Minibinder edits against a cyanobacterial chromosome segregation ATPase

Target, a chromosome segregation ATPase from Cyanophyceae (possibly a single domain): MLYLAQVRKNDFLDQQQLRLLARQEAENFWVIIPEEAFILLGKGNTMSEKLLVLVELSPTGDIERLEDATIWVLEMVQNYLTIGITPEFLQQEAERAEHWRQSLTLQNQDLARRSLELEARREQIQALEETLKRDKNAYYKDEA

Starting binder, 63 residues: SNRRRRVMEAIEELAERLQEAQQKLLEMLRSGGKYSEEEIWDVIAEIVLLLIKINNEIGKLMQ

Predicted starting complex, target first:
């Protein structure tokens, strides 16, 4: 699992640690880690304080790969500056997402209406069954 | 509509914070050493996290 992390000094252990900041969930999708999670690096590491790194962890939490994230970060920031992730660009992306959300809302409202119609039909059937049950009970017949 | 409005307001707030952090980083880089490497890395980390947050908020509008 690939993480974005930051080098931090652990004064009590006199060694460096990584504060996990975000986890990669997909190629272009990262999730921020809300809690303070740390990984000890052990003695002998001499990376700059606050340096950003990419760290790959095994399922058991062992470090499989550790890379300086400088190029990755510079590419991300430069893409923002170059592509123009501006207020206008963000507004355009939000408008596209709003159109998609409105379409989904209309689909959900239609599904809810159909569900209410089906429930009303079920209740009509149950009421008819109850009426038939009363009529049959007048002839000493029970209806399930 | 109120949920959408709150997401849009969050995106606008995050974009403003991103613009401010970008300007701060540019000032730090142009200063010719007035700021420590640690201070510069902290601002870079802030920018990266803001970009991730903005992408996640945009994703909420596509659901």
């Amino acid at each position: 699992m690939l993480y974005l992390a930051q080098v931090r000094k652990n004064d009590f252990l006199d060694q460096q640690q990584l504060r996990l900041l975000a986890r990669q969930e997909a190629e272009n999708f990262w999730v921020i880690i809300p809690e303070e999670a740390f990984i000890l690096l052990g003695k002998g590491n001499t990376m700059s304080e606050k340096l950003l790194v990419l760290v790959e962890l095994s399922p058991t939490g062992d470090i499989e790969r550790l890379e300086d994230a400088t190029i990755w970060v510079l590419e991300m920031v430069q893409n923002y500056l170059t592509i123009g992730i501006t207020p206008e660009f963000l507004q355009q992306e939000a408008e596209r997402a709003e159109h998609w959300r409105q379409s989904l809302t209309l689909q959900n409202q239609d599904l809810a209406r159909r569900s209410l119609e089906l429930e009303a039909r079920r209740e009509q059937i149950q009421a008819l069954e109850e009426t038939l049950k009363r009529d049959k009970n007048a002839y000493y017949k029970d209806e399930a | 509509s109120n949920r959408r409005r709150r997401v849009m307001e969050a995106i606008e707030e995050l974009a403003e914070r991103l613009q401010e952090a970008q300007q701060k980083l540019l000032e730090m880089l142009r200063s010719g050493g007035k700021y420590s490497e640690e201070e510069i890395w902290d601002v870079i980390a802030e920018i990266v996290l803001l970009l991730i947050k903005i992408n996640n908020e945009i994703g909420k509008l596509m659901q």

The site combines target strand residues, including W30, I32, K50 and L52, with a largely hydrophobic helical surface running from W72 through M76 and Y80 to L90 and A94. The binder has two helices, and the second makes most of the starting contacts. All structures and outcomes here come from computer prediction, and none has been confirmed by experiment. Each variant is built on the best design so far and compared with it.

Variant 1. With A45E+L61I, computed binding goes down sharply. Both edits are in the second helix, where binder A45 rests against target L52 and binder L61 against target A94 and A97. Glutamate probably fits poorly where a methyl group meets a leucine, but no reliable complex is predicted and the isoleucine may share the blame. The starting design stays.

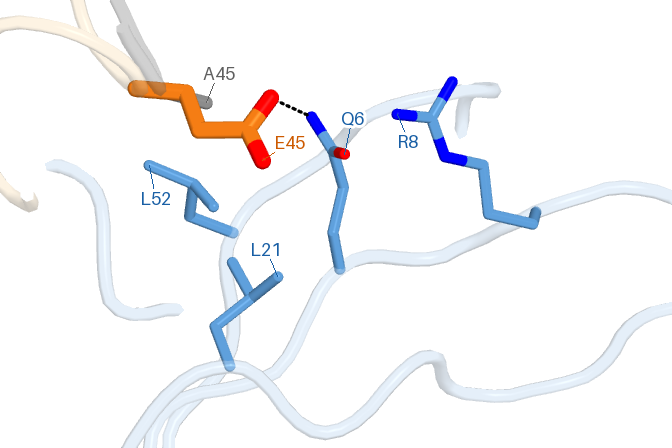
Close-up of A45E with target Q6, R8, L21 and L52, showing the old side chain in gray, the new one in orange and target residues in blue. Only one of the repeated predictions is pictured each time, with dashes for its possible hydrogen bonds; some don't hold up in repeat predictions, and the text doesn't count them.

Variant 2. L18F+I44T+N56M leaves predicted binding about unchanged, and is not kept. Binder position 18 has no stable contact as either residue, while T44 settles against target L52. M56 lies against target V31 and I32, whereas asparagine only grazed F29 and W30. The binder shifts and its V48 loses target M76, so gains and losses may cancel.

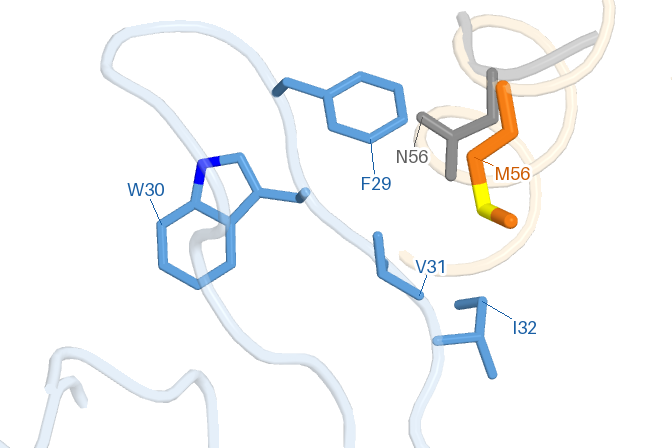
N56M with target F29, W30, V31 and I32, the old binder overlaid on the new pose.

Variant 3. Q22S+W41L is predicted to be harmless, though no improvement, and is set aside. Serine in the first helix gives up the glutamine's contact with target L81. Binder W41 spans target K50, L51, L52 and T70, while leucine reaches only K50. Neither the L81 contact nor the full breadth of the indole ring appears essential.

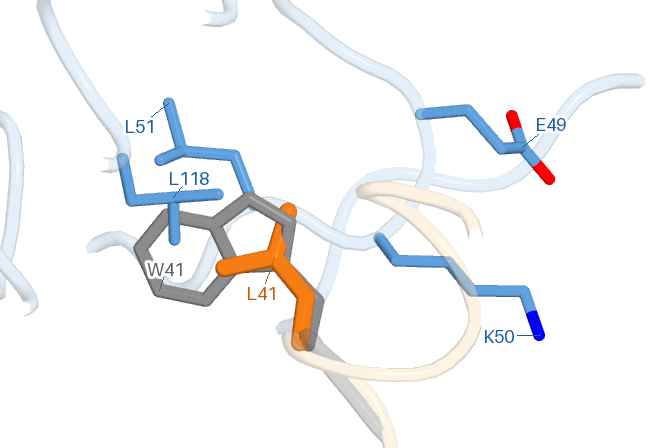
W41L with target E49, K50 and L51, the old binder overlaid on the new pose.

Variant 4. L49R+I58A+Q63N is expected to be a much weaker binder. In the starting design, binder L49 sits against target I32, while I58 and the terminal Q63 only brush target L90 and R101. Placing a charge against I32 is a plausible cause, but the variant has no dependable pose in which to check this.

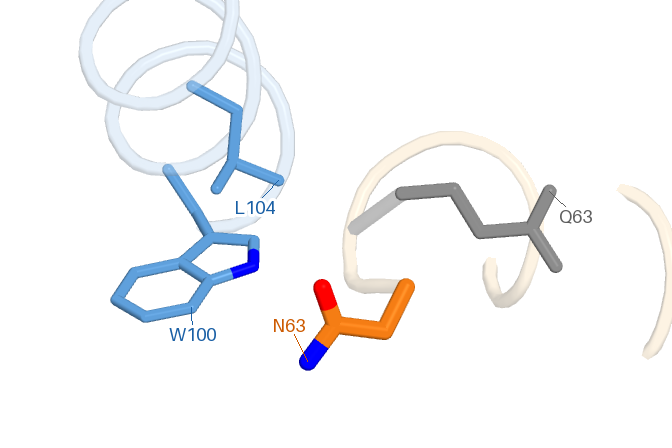
Q63N with target W100 and L104, the variant overlaid on the earlier pose.

Variant 5. Predicted binding is greatly reduced by I11M+L49N+L51W. Binder I11 lies at the edge of target L90 and A94, L49 covers target I32, and L51 fits against target M76 and Y80. Asparagine makes one hydrophobic contact polar, and tryptophan may overfill another. The model cannot place this binder with confidence, and the three effects cannot be separated.

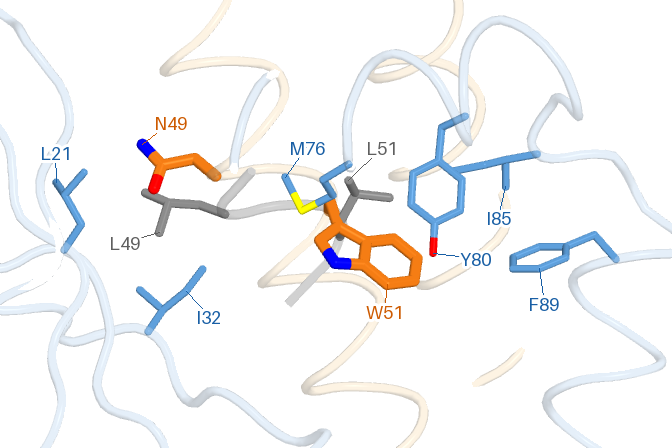
L51W and L49N with target L21, I32, M76, Y80, I85 and F89.

Variant 6. E37R+L51Y+N56H is expected to reduce affinity severely, again with no reliable complex. Binder E37 and N56 start with only marginal contacts, to target S48 and to F29 and W30 respectively. As in variant 5, an aromatic ring replaces binder L51, which suggests limited room beside target M76 and Y80, although neither variant tests that edit alone.

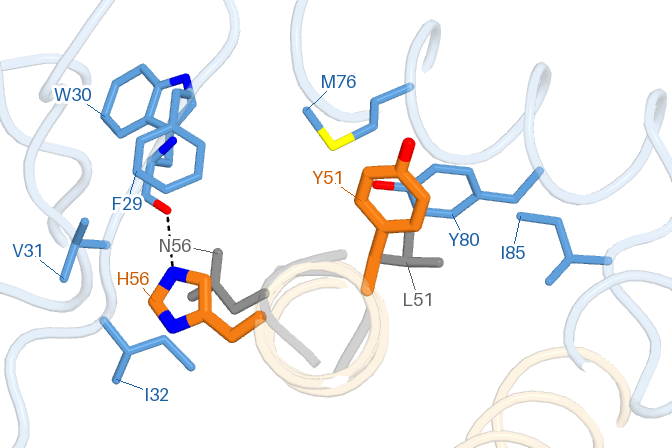
L51Y and N56H with target F29, W30, V31, I32, M76 and Y80.

Variant 7. Computed binding goes down steeply for R4H+D42W+V48F. The edits remove binder R4's salt bridge to target E98, along with D42's salt bridge to target K50 and hydrogen bond to Q6. They also put a ring where the compact V48 meets target W72, V73 and M76. Lost polar pairing or crowding could each explain why no convincing pose emerges.

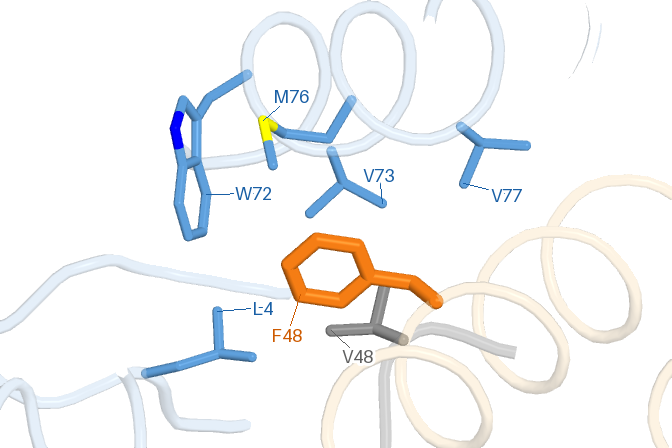
V48F with target L4, W72, V73, M76 and V77.

Variant 8. R4E+L49M+N56Y is predicted to be harmful. The charge reversal at binder position 4 swaps a salt bridge with target E98 for one with R101. M49 keeps target I32 and adds L21, and Y56 leans on target V31. These contacts look reasonable and do not explain the decline.

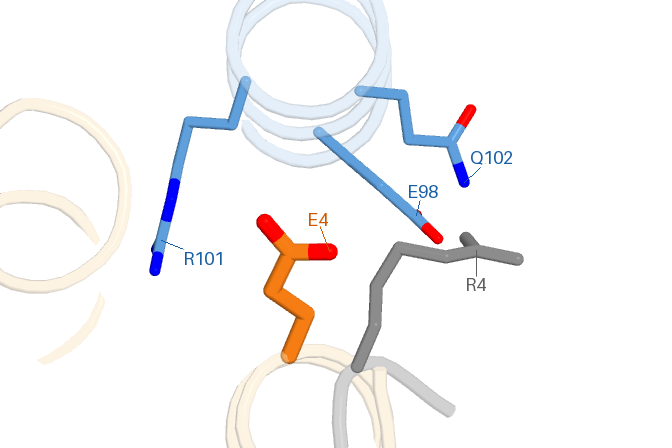
R4E with target E98, R101 and Q102.

Variant 9. With E37L+E38D+I54Y, predicted binding is reduced. Binder L37 finds no lasting partner, the shorter D38 keeps target K50 but loses E49, and Y54 touches target L90 as isoleucine did. The binder moves, and its D42 loses the hydrogen bond to target Q6, which may account for part of the cost. The starting design is still the best design so far.

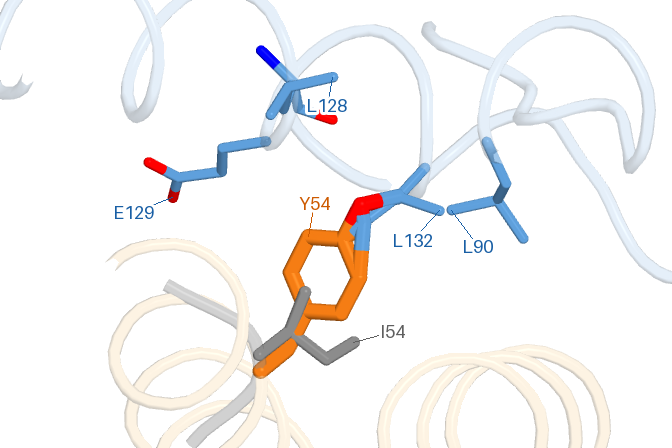
I54Y with target L90, L128, E129 and L132, the old binder overlaid on the new pose.

Variant 10. R4T+I58R is expected to enhance affinity. Threonine gives up the salt bridge to target E98 and makes no stable contact, while R58 lays its long side chain against target I85, where isoleucine only skimmed L90. In the shifted pose, binder L51 gains target V77, binder I52 gains M76, and binder N55 and N56 hydrogen bond to the backbone of target N28 and W30. Better seating of the second helix probably outweighs the lost ion pair, though neither edit is tested alone. Both are carried forward.

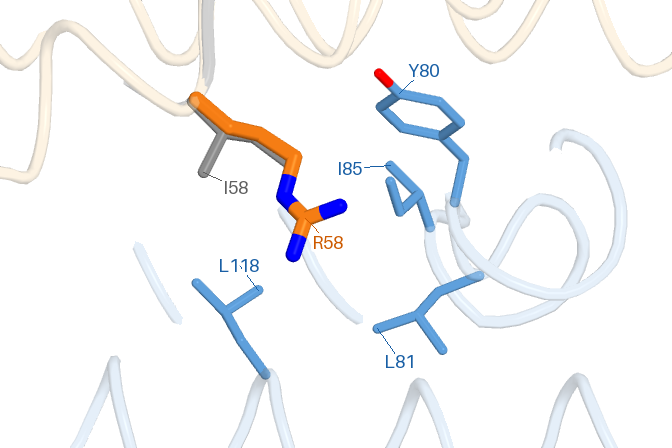
I58R with target Y80, L81 and I85, the old binder overlaid on the new pose.

Variant 11. E12F+I44F is expected to be a weaker binder, and is dropped. Both replaced residues make only glancing contacts. Binder F12 now reaches target A94, F44 meets V73 and L74, and binder W41 regains target T70, but binder N55 loses its hydrogen bond to target N28. More hydrophobic contact does not ensure a better fit, and the cause of the decline is unclear.

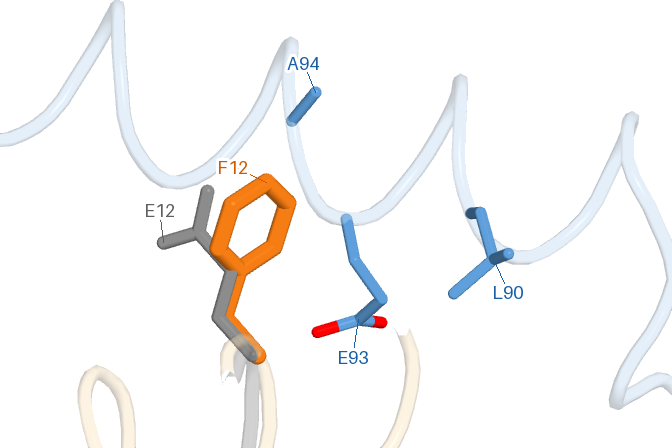
E12F with target L90, E93 and A94, the old binder overlaid on the new pose.

Variant 12. A45L+N56I+R58V is predicted to be very harmful. Leucine adds bulk where binder A45 meets target L52. Isoleucine cannot make a side-chain hydrogen bond to the target W30 backbone as asparagine can, and valine is probably too short to replace R58 against target I85. No credible pose remains to show which matters most.

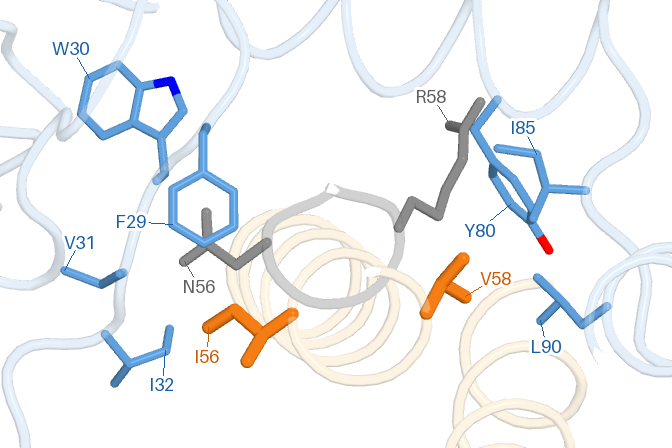
N56I and R58V with target F29, W30, V31, I32, Y80 and I85.

Variant 13. Predicted binding is heavily reduced with I52D+N56R, and the complex cannot be modelled confidently. Binder I52 bridges target W30, I32 and M76, a hydrophobic patch where burying aspartate is likely to be costly. Arginine also replaces the small N56 beside target F29 and the W30 backbone, and may contribute.

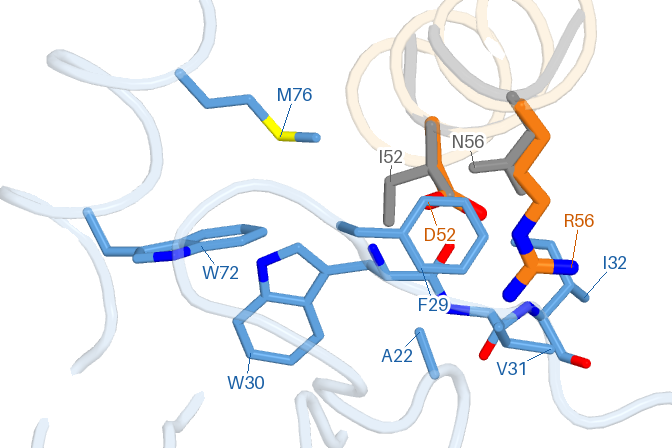
I52D and N56R with target F29, W30, I32, W72 and M76, the variant overlaid on the earlier pose.

Variant 14. For L51I alone, computed binding goes up. Isoleucine touches the same target residues as leucine, M76, V77 and Y80, so the differences appear elsewhere. Binder I54 gains target Y80, R58 forms a salt bridge with target E93, and the L61 backbone hydrogen bonds to target R101, while the N55 bond to target N28 is lost. Branching nearer the backbone, at unchanged size, seems to let the helix settle better. This becomes the best design so far.

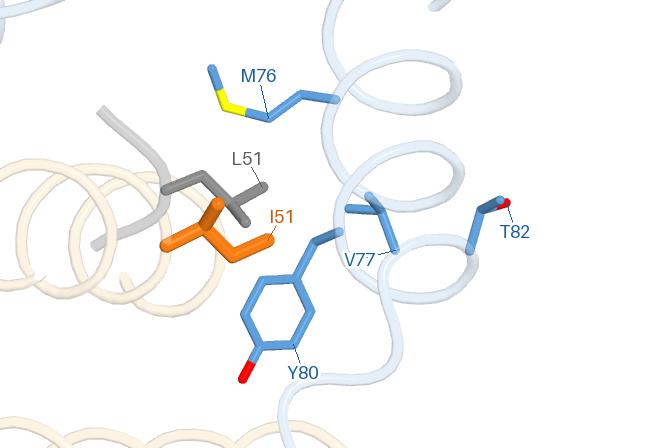
L51I with target M76, V77, Y80 and T82.

Variant 15. A15M+L29D+E38A is predicted to be helpful. In the first helix, M15 extends to target I85, whereas alanine scarcely reached Y80, and position 29 makes no stable contact before or after. Binder A38 still meets target E49 and K50, without an acid next to E49. The added packing and the removed charge are both plausible contributors, and all three edits are kept.

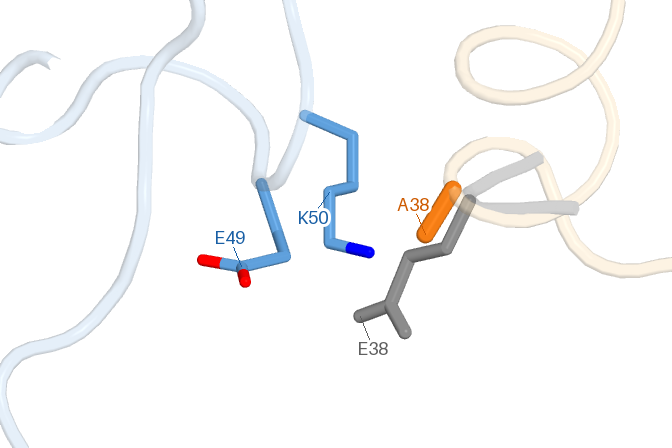
E38A with target E49 and K50.

Variant 16. W41E+R58E is expected to reduce affinity. Binder E41 keeps target K50 and L51 but loses L52. E58 contacts target G84 and I85 and hydrogen bonds to the I85 backbone, but gives up the salt bridge with E93. As the pose shifts, binder L18, A38 and L61 lose target Y80, E49 and R101 respectively. Since leucine at 41 also loses L52 without evident harm, the new negative charges are the likelier problem. The edits are not kept.

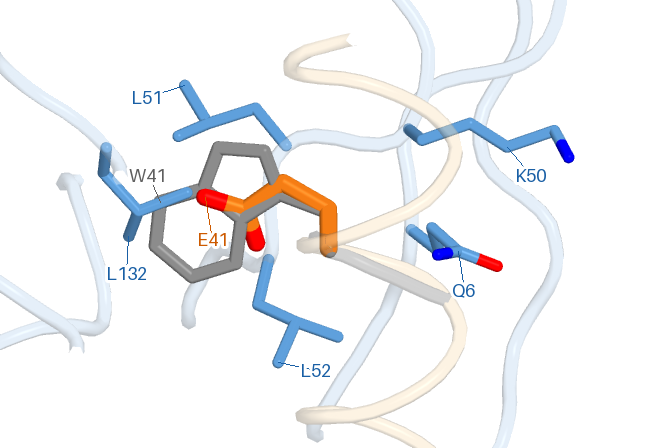
W41E with target Q6, K50, L51 and L52, the old binder overlaid on the new pose.

The best design overall is variant 15, carrying R4T+A15M+L29D+E38A+L51I+I58R. It has a confidently modelled interface and is expected to be a much stronger binder than the starting design.

Final sequence: SNRTRRVMEAIEELMERLQEAQQKLLEMDRSGGKYSEAEIWDVIAEIVLLIIKINNERGKLMQ

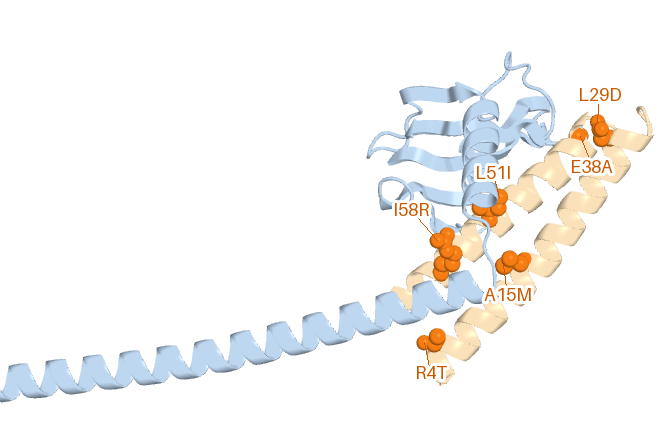
The final complex, with the target in pale blue, the binder in pale orange and side chains that differ from the start as orange spheres.

The predictions favor a binder whose second helix presents closely fitting aliphatic side chains: A45 against target L52, V48 against W72 and V73, L49 against I32, I51 against M76, V77 and Y80, and I52 against W30, I32 and M76. Only the preference for isoleucine over leucine at 51 rests on a single edit; the rest is inferred from contacts and combined edits.

Around this core, the favored design pairs binder D42 with target K50 and Q6, N56 with the target W30 backbone, and a long, positive R58 with target I85 and E93. Binder M8, I11, M15 and L18 extend the hydrophobic cover to target L90, I85 and Y80. Position 41 accepts tryptophan or leucine, and alanine suffices at 38. The predictions argue against larger side chains at binder positions 45 and 48, aromatic rings at 51, polar or charged residues at 49 and 52, and short or acidic residues at 58.